# Nanobody substitutions against a Gordonia soli helicase

The surface covered by the nanobody, on a helicase from Gordonia soli, ran along a helix and into the loop beyond it. The helix offered leucines and aspartates, while the loop mixed valines and isoleucine with positively charged arginines. All structures and binding outcomes described here came from computation, not from experiment.

The target sequence, possibly a single domain of the protein: MRELEARATEAALAGKRVAWFAPTLEIAARSLDEILDHLRASQVVRIRRSTSPRVEVIGGGSIAFASTRNPDAERGRSYDVACIDRADLIDEGRKRSIRFTVMAGEVHERRVAA

The starting nanobody: QVQLVESGGGLVQAGDSLRLSCAASGRTSNISHMAWFRQAPGKEREFVAAINWSDGSTYYADSVRGRFTISKDNAKNTVNLRMNSLKSEDTAIYYCAASIGLAVDDLEDDDEYYYWGQGTQVTVSS

Structure prediction before any mutation:
Amino acid sequence: MRELEARATEAALAGKRVAWFAPTLEIAARSLDEILDHLRASQVVRIRRSTSPRVEVIGGGSIAFASTRNPDAERGRSYDVACIDRADLIDEGRKRSIRFTVMAGEVHERRVAA
Amino acid sequence: QVQLVESGGGLVQAGDSLRLSCAASGRTSNISHMAWFRQAPGKEREFVAAINWSDGSTYYADSVRGRFTISKDNAKNTVNLRMNSLKSEDTAIYYCAASIGLAVDDLEDDDEYYYWGQGTQVTVSS
Repeated sequence: MRELEARATEAALAGKRVAWFAPTLEIAARSLDEILDHLRASQVVRIRRSTSPRVEVIGGGSIAFASTRNPDAERGRSYDVACIDRADLIDEGRKRSIRFTVMAGEVHERRVAA
Repeated sequence: QVQLVESGGGLVQAGDSLRLSCAASGRTSNISHMAWFRQAPGKEREFVAAINWSDGSTYYADSVRGRFTISKDNAKNTVNLRMNSLKSEDTAIYYCAASIGLAVDDLEDDDEYYYWGQGTQVTVSS
């Protein structure tokens, strides 16, 4: 499992609310699938297929997946951890908006993979 | 990841029977429920039937209750939909879907199902 996915998974299993951002929801879904492949069946409470998918895990944690191009999933929500995939493709105004979503929490970034 | 492949669709006459199958592959241990949905031209996708993967409990939309039967074959990881007494209003693309996780709030809500097949056409002529 890639490092950013592992960080998100560890945080969620520790009961934290994680937000995962990628340029598109298609790109985010690849990370969602990788995370699911490494979770036991007993660790997954629910996954909803909505415009902003969310994996809920045991212990009250979750990973919400959002596109940086459509920030509606960010509105009115707070997170303990944000993970930003392909952060080098996101302008500074958008990054600032994401950081407001996770004001007192952690932010982890990954650049475009080789 | 779970892949779903439907089969068994076709053209039949009103009153006929038809059997659809859905083969599930990949990481199927996480499946909670399997379901059939359908979508007729110009209409919203609607729930048809669901089955609890572990205990085999079945659920049906009112429009198909008594005519359709959902079943599973655990050895083959398949779900079947036997459709009897077919009517023209049963004409639709039929989709197989799978929900993941320990909990499902509303079996008839298509948002509960994360994985979807590409669909199989059923056409019922008079």

Residues were numbered sequentially along each chain, not by an antibody scheme. In the starting model, the binder's third complementarity-determining loop, CDR3, lay along target residues V44 to R49, and its first, CDR1, met target D37, L39 and A41. From the binder's framework, Q1 rested against target D33 and W116 against target R49. Each candidate was made from, and compared with, the incumbent, meaning the best design up to that point. Its substitutions were carried forward only if it ranked better.

Candidate 1. R27F+Y114K ranked far worse than the starting design. In CDR1, R27 had hydrogen-bonded to the backbone of target D37 and L39, while in CDR3, Y114 had lain against target L32, I47 and R49. The candidate could not be placed reliably on the target, so its new contacts were unknown. Phenylalanine cannot donate arginine's hydrogen bonds, and lysine would bring positive charge near target R49, so either substitution could have been costly.

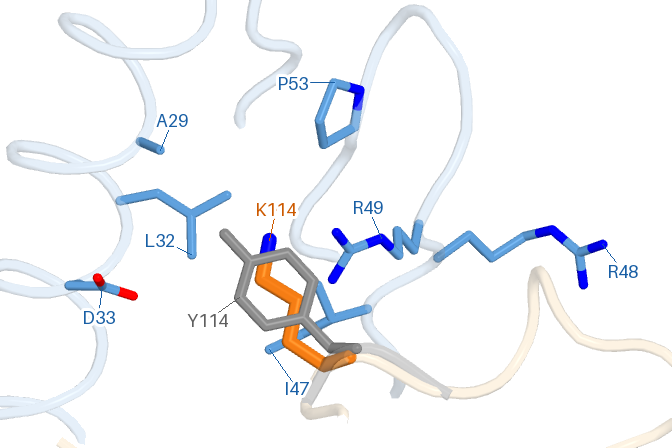
Y114K laid onto the incumbent's pose near target L32, I47 and R49, with the old side chain gray, the new one orange and target residues blue. The close-ups each come from a single predicted structure, whose polar contacts are dashed; only those that persist from model to model count as bonds in the text.

Candidate 2. G101Q came out behind in the prediction. This CDR3 glycine had only grazed target V44, V45 and R46, but its neighbors L102 and A103 made backbone hydrogen bonds to that stretch. No dependable model of the glutamine complex emerged. A side chain here may have crowded the two backbones or altered the turn of the loop.

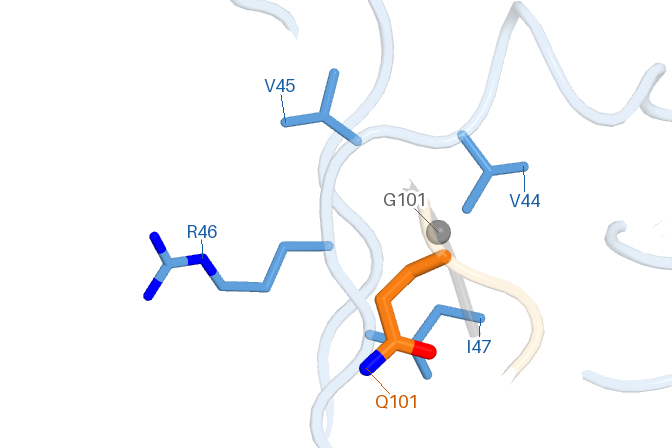
G101Q beside target V44, V45, R46 and I47.

Candidate 3. With G101S, the design ranked worse, and its placement was uncertain. Serine adds very little bulk, which suggested that position 101 either had almost no room beside the target loop or needed backbone angles that glycine adopts most easily.

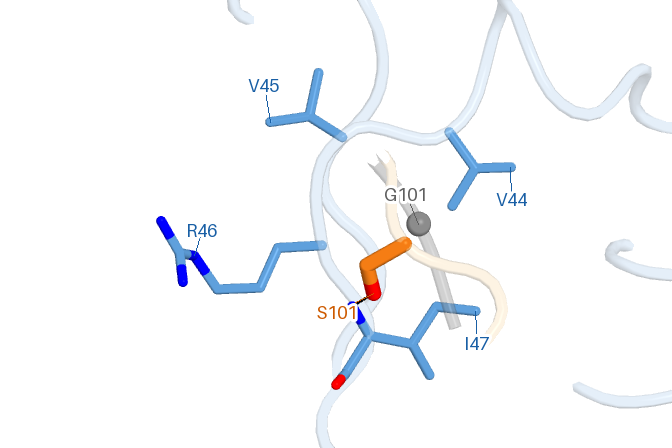
G101S with target residues V44 to I47.

Candidate 4. The prediction put R27N+Y115N behind the incumbent. Binder R27 had reached the backbone of target D37 and L39, whereas Y115 in CDR3 had only brushed target D33 and L36. Asparagine can donate hydrogen bonds but may have been too short to stand in for arginine. With two substitutions and no trustworthy structure, the cause remained open.

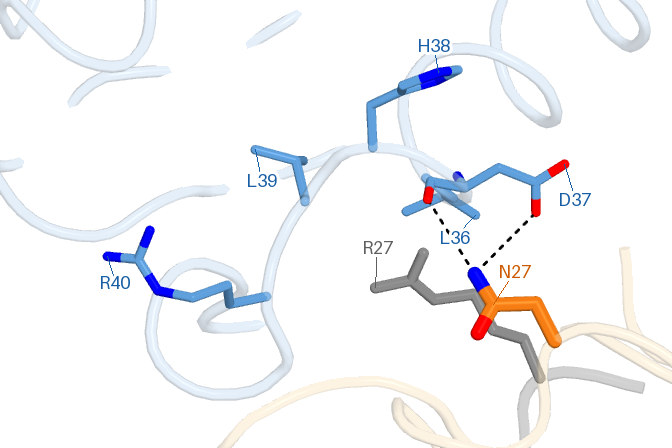
R27N near target L36, D37 and L39.

Candidate 5. E112D+Y114L, both in CDR3, ranked worse. Binder E112 had formed a salt bridge with target R48, and aspartate kept that charge on a shorter arm. Leucine kept position 114 hydrophobic but lacked the flat ring that had covered target L32 and I47. The new contacts could not be established, though a loss of reach or shape was plausible.

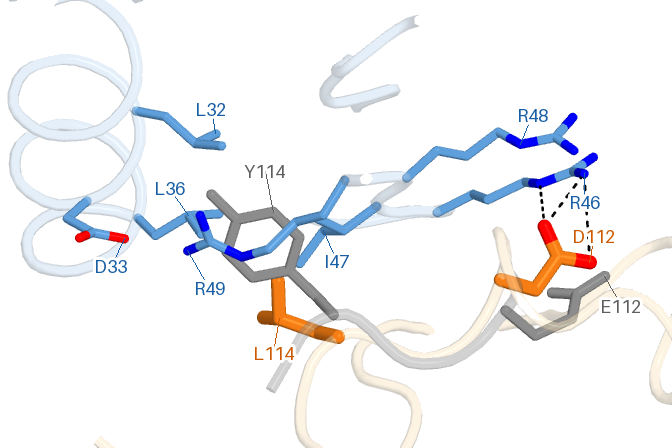
E112D+Y114L with target L32, I47, R48 and R49.

Candidate 6. The pair D109E+Y114F came out behind. In CDR3, D109 had also formed a salt bridge with target R48, and glutamate lengthened it by one carbon. Phenylalanine removed only the hydroxyl of binder Y114. Even these conservative changes left the binding mode unsettled, hinting that at least one position depended on more than general chemical class.

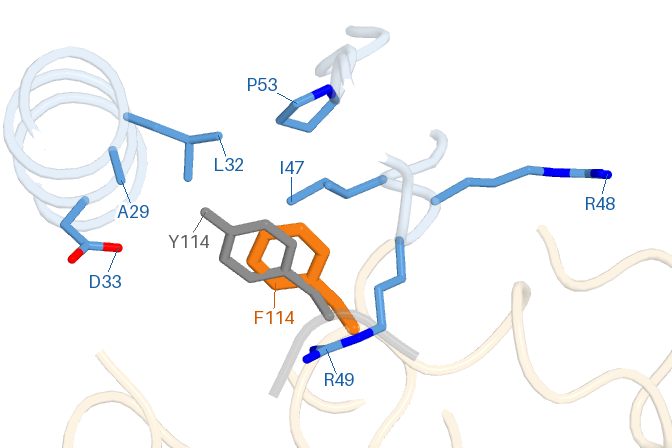
Y114F among target L32, D33, I47 and R49.

Candidate 7. I100L+D109E ranked worse than the incumbent. In CDR3, I100 had sat against target I47, and leucine, although the same size, branches differently and may have fitted less well. No reliable arrangement was available to check this. D109E had now appeared in two losing candidates, but never alone, so its share was unknown.

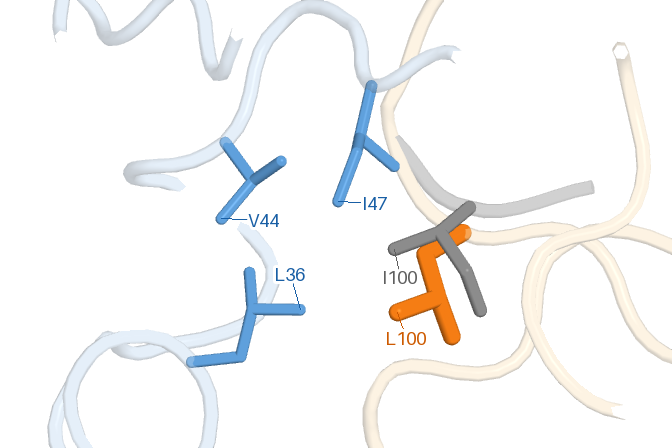
I100L facing target L36, V44 and I47.

Candidate 8. Combining I100Q+D105Y left the design behind in the prediction. Glutamine put a polar amide where binder I100 had met the hydrophobic target I47, and tyrosine removed the charge that had paired D105, also in CDR3, with target R46. Either loss might have mattered, but the modelled complex was too uncertain to say which.

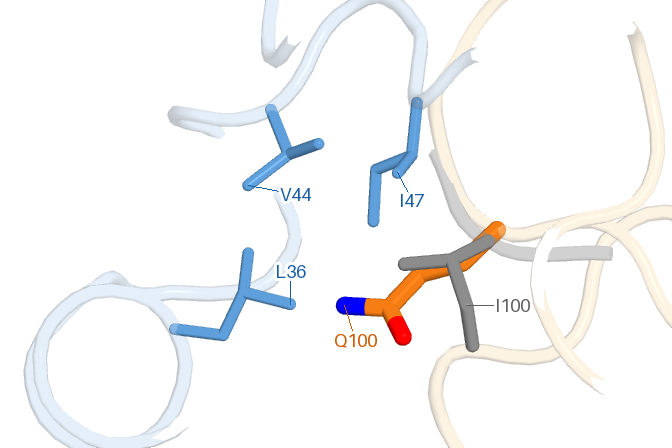
I100Q facing target L36, V44 and I47.

Candidate 9. G101L ranked far worse. Where the binder's glycine had skimmed target V44 to R46, leucine produced no credible docked structure. Nearby valines might seem to invite a hydrophobic residue, but a branched side chain probably obstructed the close approach of the backbones.

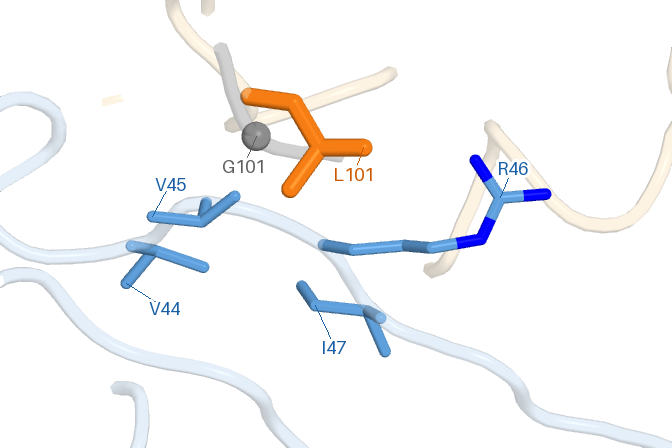
G101L alongside target V44, V45, R46 and I47.

Candidate 10. E112T+Y114M came out far behind. Threonine could not reproduce the salt bridge from binder E112 to target R48, and methionine replaced the rigid ring against target L32, I47 and R49 with a flexible chain. The candidate's position on the target was unresolved. Giving up charge and ring together may explain why it fell further than E112D+Y114L.

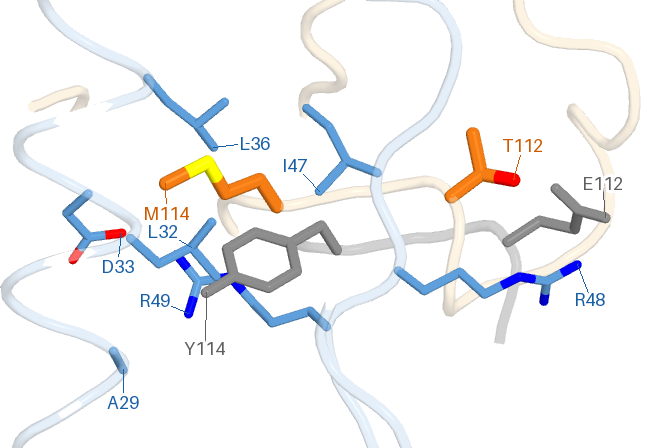
E112T+Y114M near target L32, I47, R48 and R49.

Candidate 11. The design carrying G101S+A103T ranked worse. Binder A103 had made a backbone-to-backbone hydrogen bond with target V45, and the prediction was too unsure to show whether threonine kept it. G101S had already lost alone, so this result showed only that A103T did not rescue it.

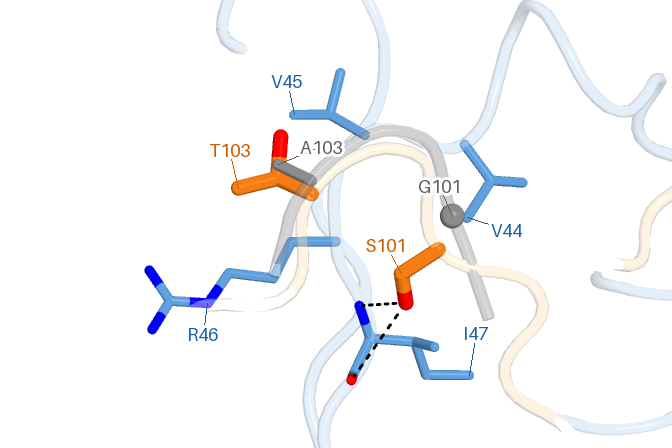
G101S+A103T along target residues V44 to I47.

Candidate 12. S29D came out ahead in the prediction and became the incumbent. This CDR1 position made only glancing contact with target A41, as either serine or aspartate. Elsewhere, binder Y115 gained a hydrogen bond to target D33, while binder R27 lost its packing against target D37. The local contacts did not explain the improvement, which may have come indirectly from a shift in the loop or in the binder's seating.

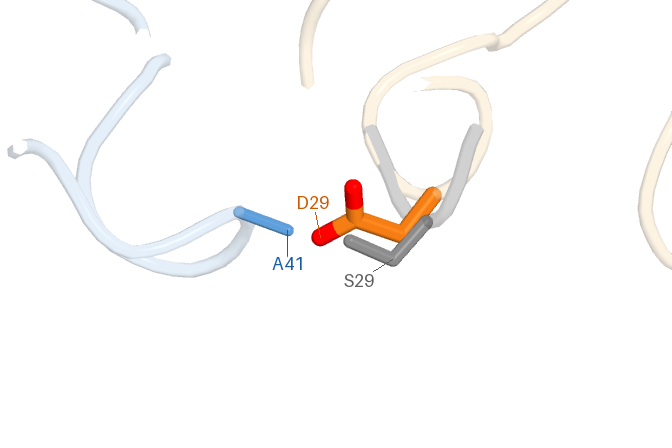
S29D next to target A41.

Candidate 13. A103I ranked about level with the new incumbent and was not kept. Isoleucine preserved the backbone bond to target V45 and added packing against V45 and R46, while binder Y114 picked up contacts with target D33 and L36. However, binder I100 lost a backbone bond to target I47, binder D109 its salt bridge to target R48, and binder Y115 its hydrogen bond to target D33. The gains and losses apparently cancelled.

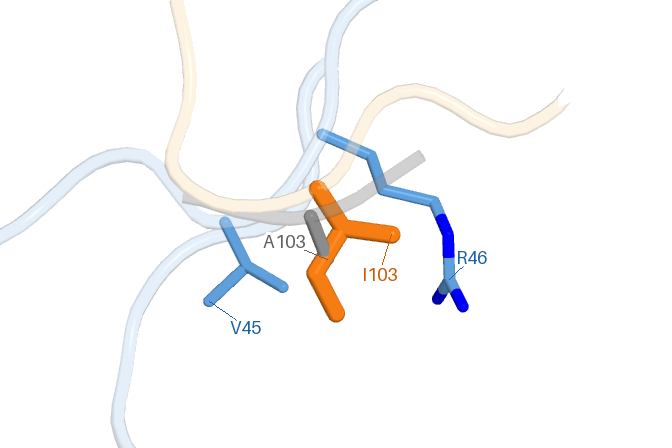
A103I beside target V45 and R46.

Candidate 14. M34I ranked better and was carried forward with S29D. Neither residue at this CDR1 position touched the target consistently. Binder Q1 gained packing against target L36 and lost a backbone hydrogen bond to target D37, an exchange that offered no clear explanation. This position usually points into a nanobody's core, so isoleucine may have changed how the loops were supported.

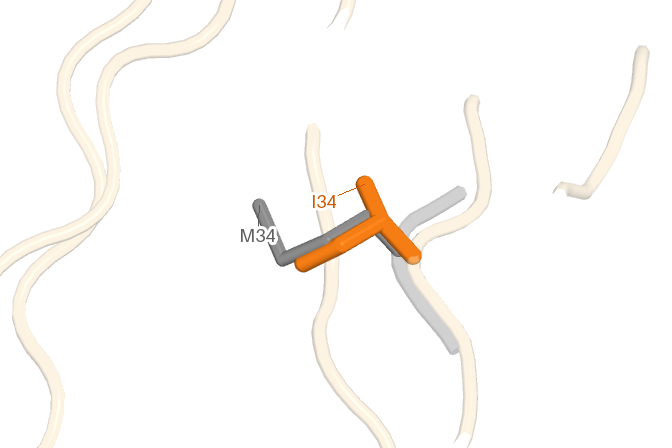
M34I in the binder, with no target residue close enough to be drawn.

Candidate 15. The prediction placed N30I+D111K ahead, and both substitutions joined the incumbent. In CDR1, I30 lay against target A41 as asparagine had, and in CDR3, K111 kept the backbone-to-backbone bond with target R49. Binder R27 lost its hydrogen bond to the backbone of target D37, so the contacts showed no obvious gain. Isoleucine may have suited the nonpolar alanine better, but neither substitution could be credited alone. The charge reversal at 111 was probably tolerated because that contact ran through the main chain.

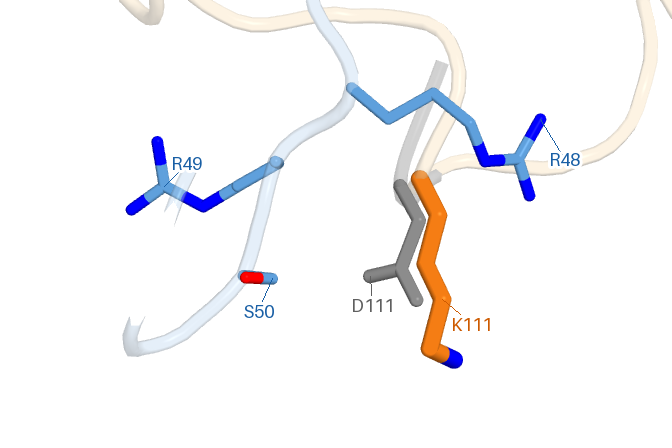
D111K with target R48, R49 and S50.

Candidate 16. G101M came out far behind the incumbent. The glycine's light contact with target V44 to R46 gave way to a complex that could not be modelled with confidence. Serine, glutamine, leucine and methionine had now all lost here, consistent with a need for glycine's small size or backbone freedom. The two hydrophobic replacements fell hardest.

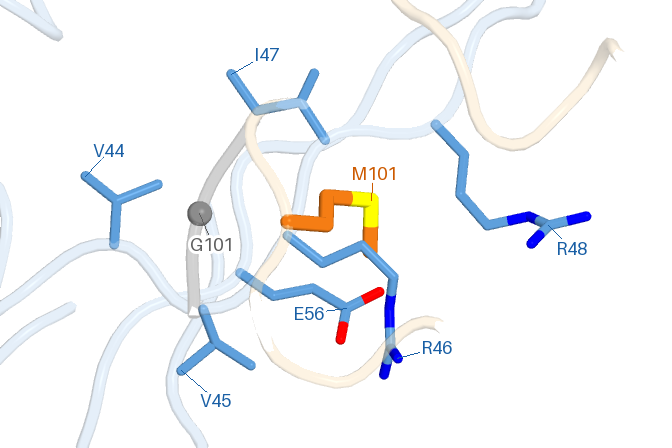
G101M laid onto the incumbent's pose, near target V44 to R48 and E56.

Candidate 17. On its own, Y114A ranked far worse. In the incumbent, this tyrosine had nestled against target L32, I47 and P53, with its backbone hydrogen-bonded to target R49. Alanine could in principle make the same backbone bond, yet no convincing complex formed in the model. The large side chain, bridging the target's helix and loop, was therefore likely an anchor.

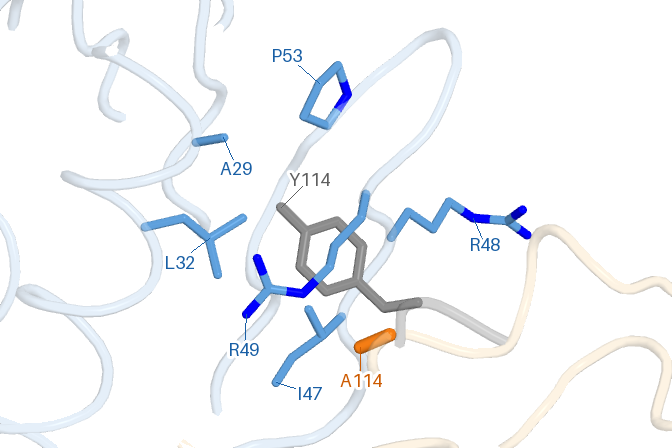
Y114A among target L32, I47, R49 and P53.

Candidate 18. A103Y+D105Q came out ahead and was adopted. Binder Y103 retained the backbone bond to target V45 and added packing against target R46, while Q105 replaced the aspartate's salt bridge to R46 with a hydrogen bond. An aromatic ring can lie favorably along an arginine, and a neutral amide can still accept a hydrogen bond from it. That combination may have suited R46, although the two contributions were not separated.

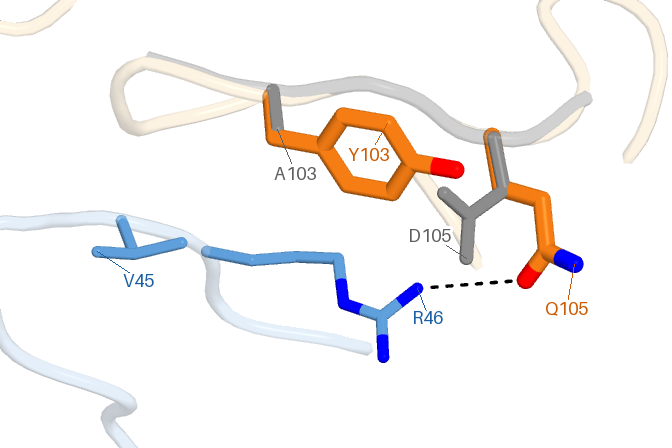
A103Y+D105Q beside target V45 and R46.

Candidate 19. K111L left the ranking essentially unchanged, so lysine stayed. Leucine made the same backbone-to-backbone bond with target R49, and binder Y114 gained packing against that arginine. Acidic, basic and hydrophobic residues had all held this bond, suggesting that the side chain at 111 mattered little.

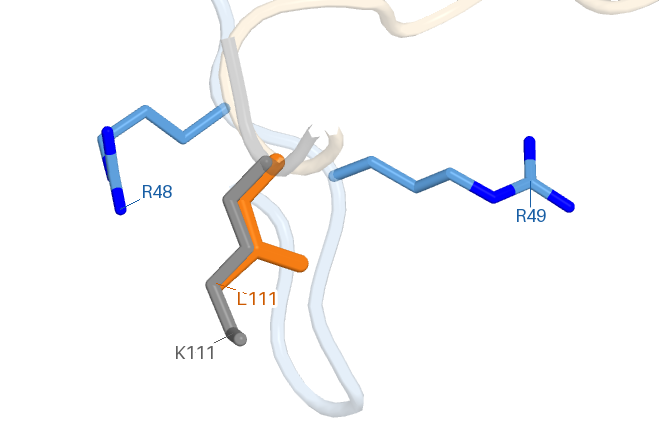
K111L next to target R48 and R49.

The best design overall was candidate 18, which carried S29D+N30I+M34I+A103Y+D105Q+D111K. It ranked far better than the start, and its interface was predicted with confidence.

Its sequence: QVQLVESGGGLVQAGDSLRLSCAASGRTDIISHIAWFRQAPGKEREFVAAINWSDGSTYYADSVRGRFTISKDNAKNTVNLRMNSLKSEDTAIYYCAASIGLYVQDLEDDKEYYYWGQGTQVTVSS

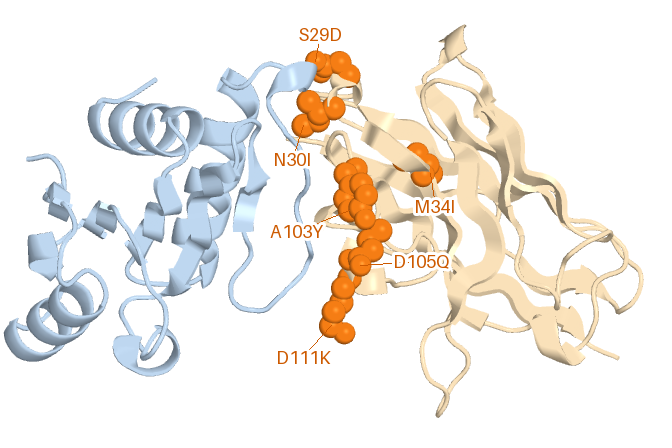
The whole final complex, with the target pale blue, the binder pale orange and the side chains that differ from the start as orange spheres.

Against this target, the predictions favored a CDR3 that paired its backbone with the target's loop, through binder positions 102 and 103 at target V44 and V45, and binder position 111 at target R49. Within CDR3 they favored glycine at 101 and tyrosine at 114, the latter covering target L32, I47 and P53. Tyrosine at 103 together with glutamine at 105 suited target R46, and binder Y115 and W116 extended the interface to target D33, L36 and R49. The best design also kept binder R27 donating hydrogen bonds to the target backbone around D37, hydrophobic I100 against target I47, and acidic D109 paired with target R48, although those positions were varied only in double substitutions.

Further predicted gains came from CDR1, with aspartate at 29, isoleucine at 34 and, alongside D111K, isoleucine at 30. Position 111 accepted varied side chains. The predictions argued most clearly against adding any of the tested side chains at binder position 101 or stripping the ring from 114, and they gave reason for caution even with conservative substitutions facing target I47 and R48.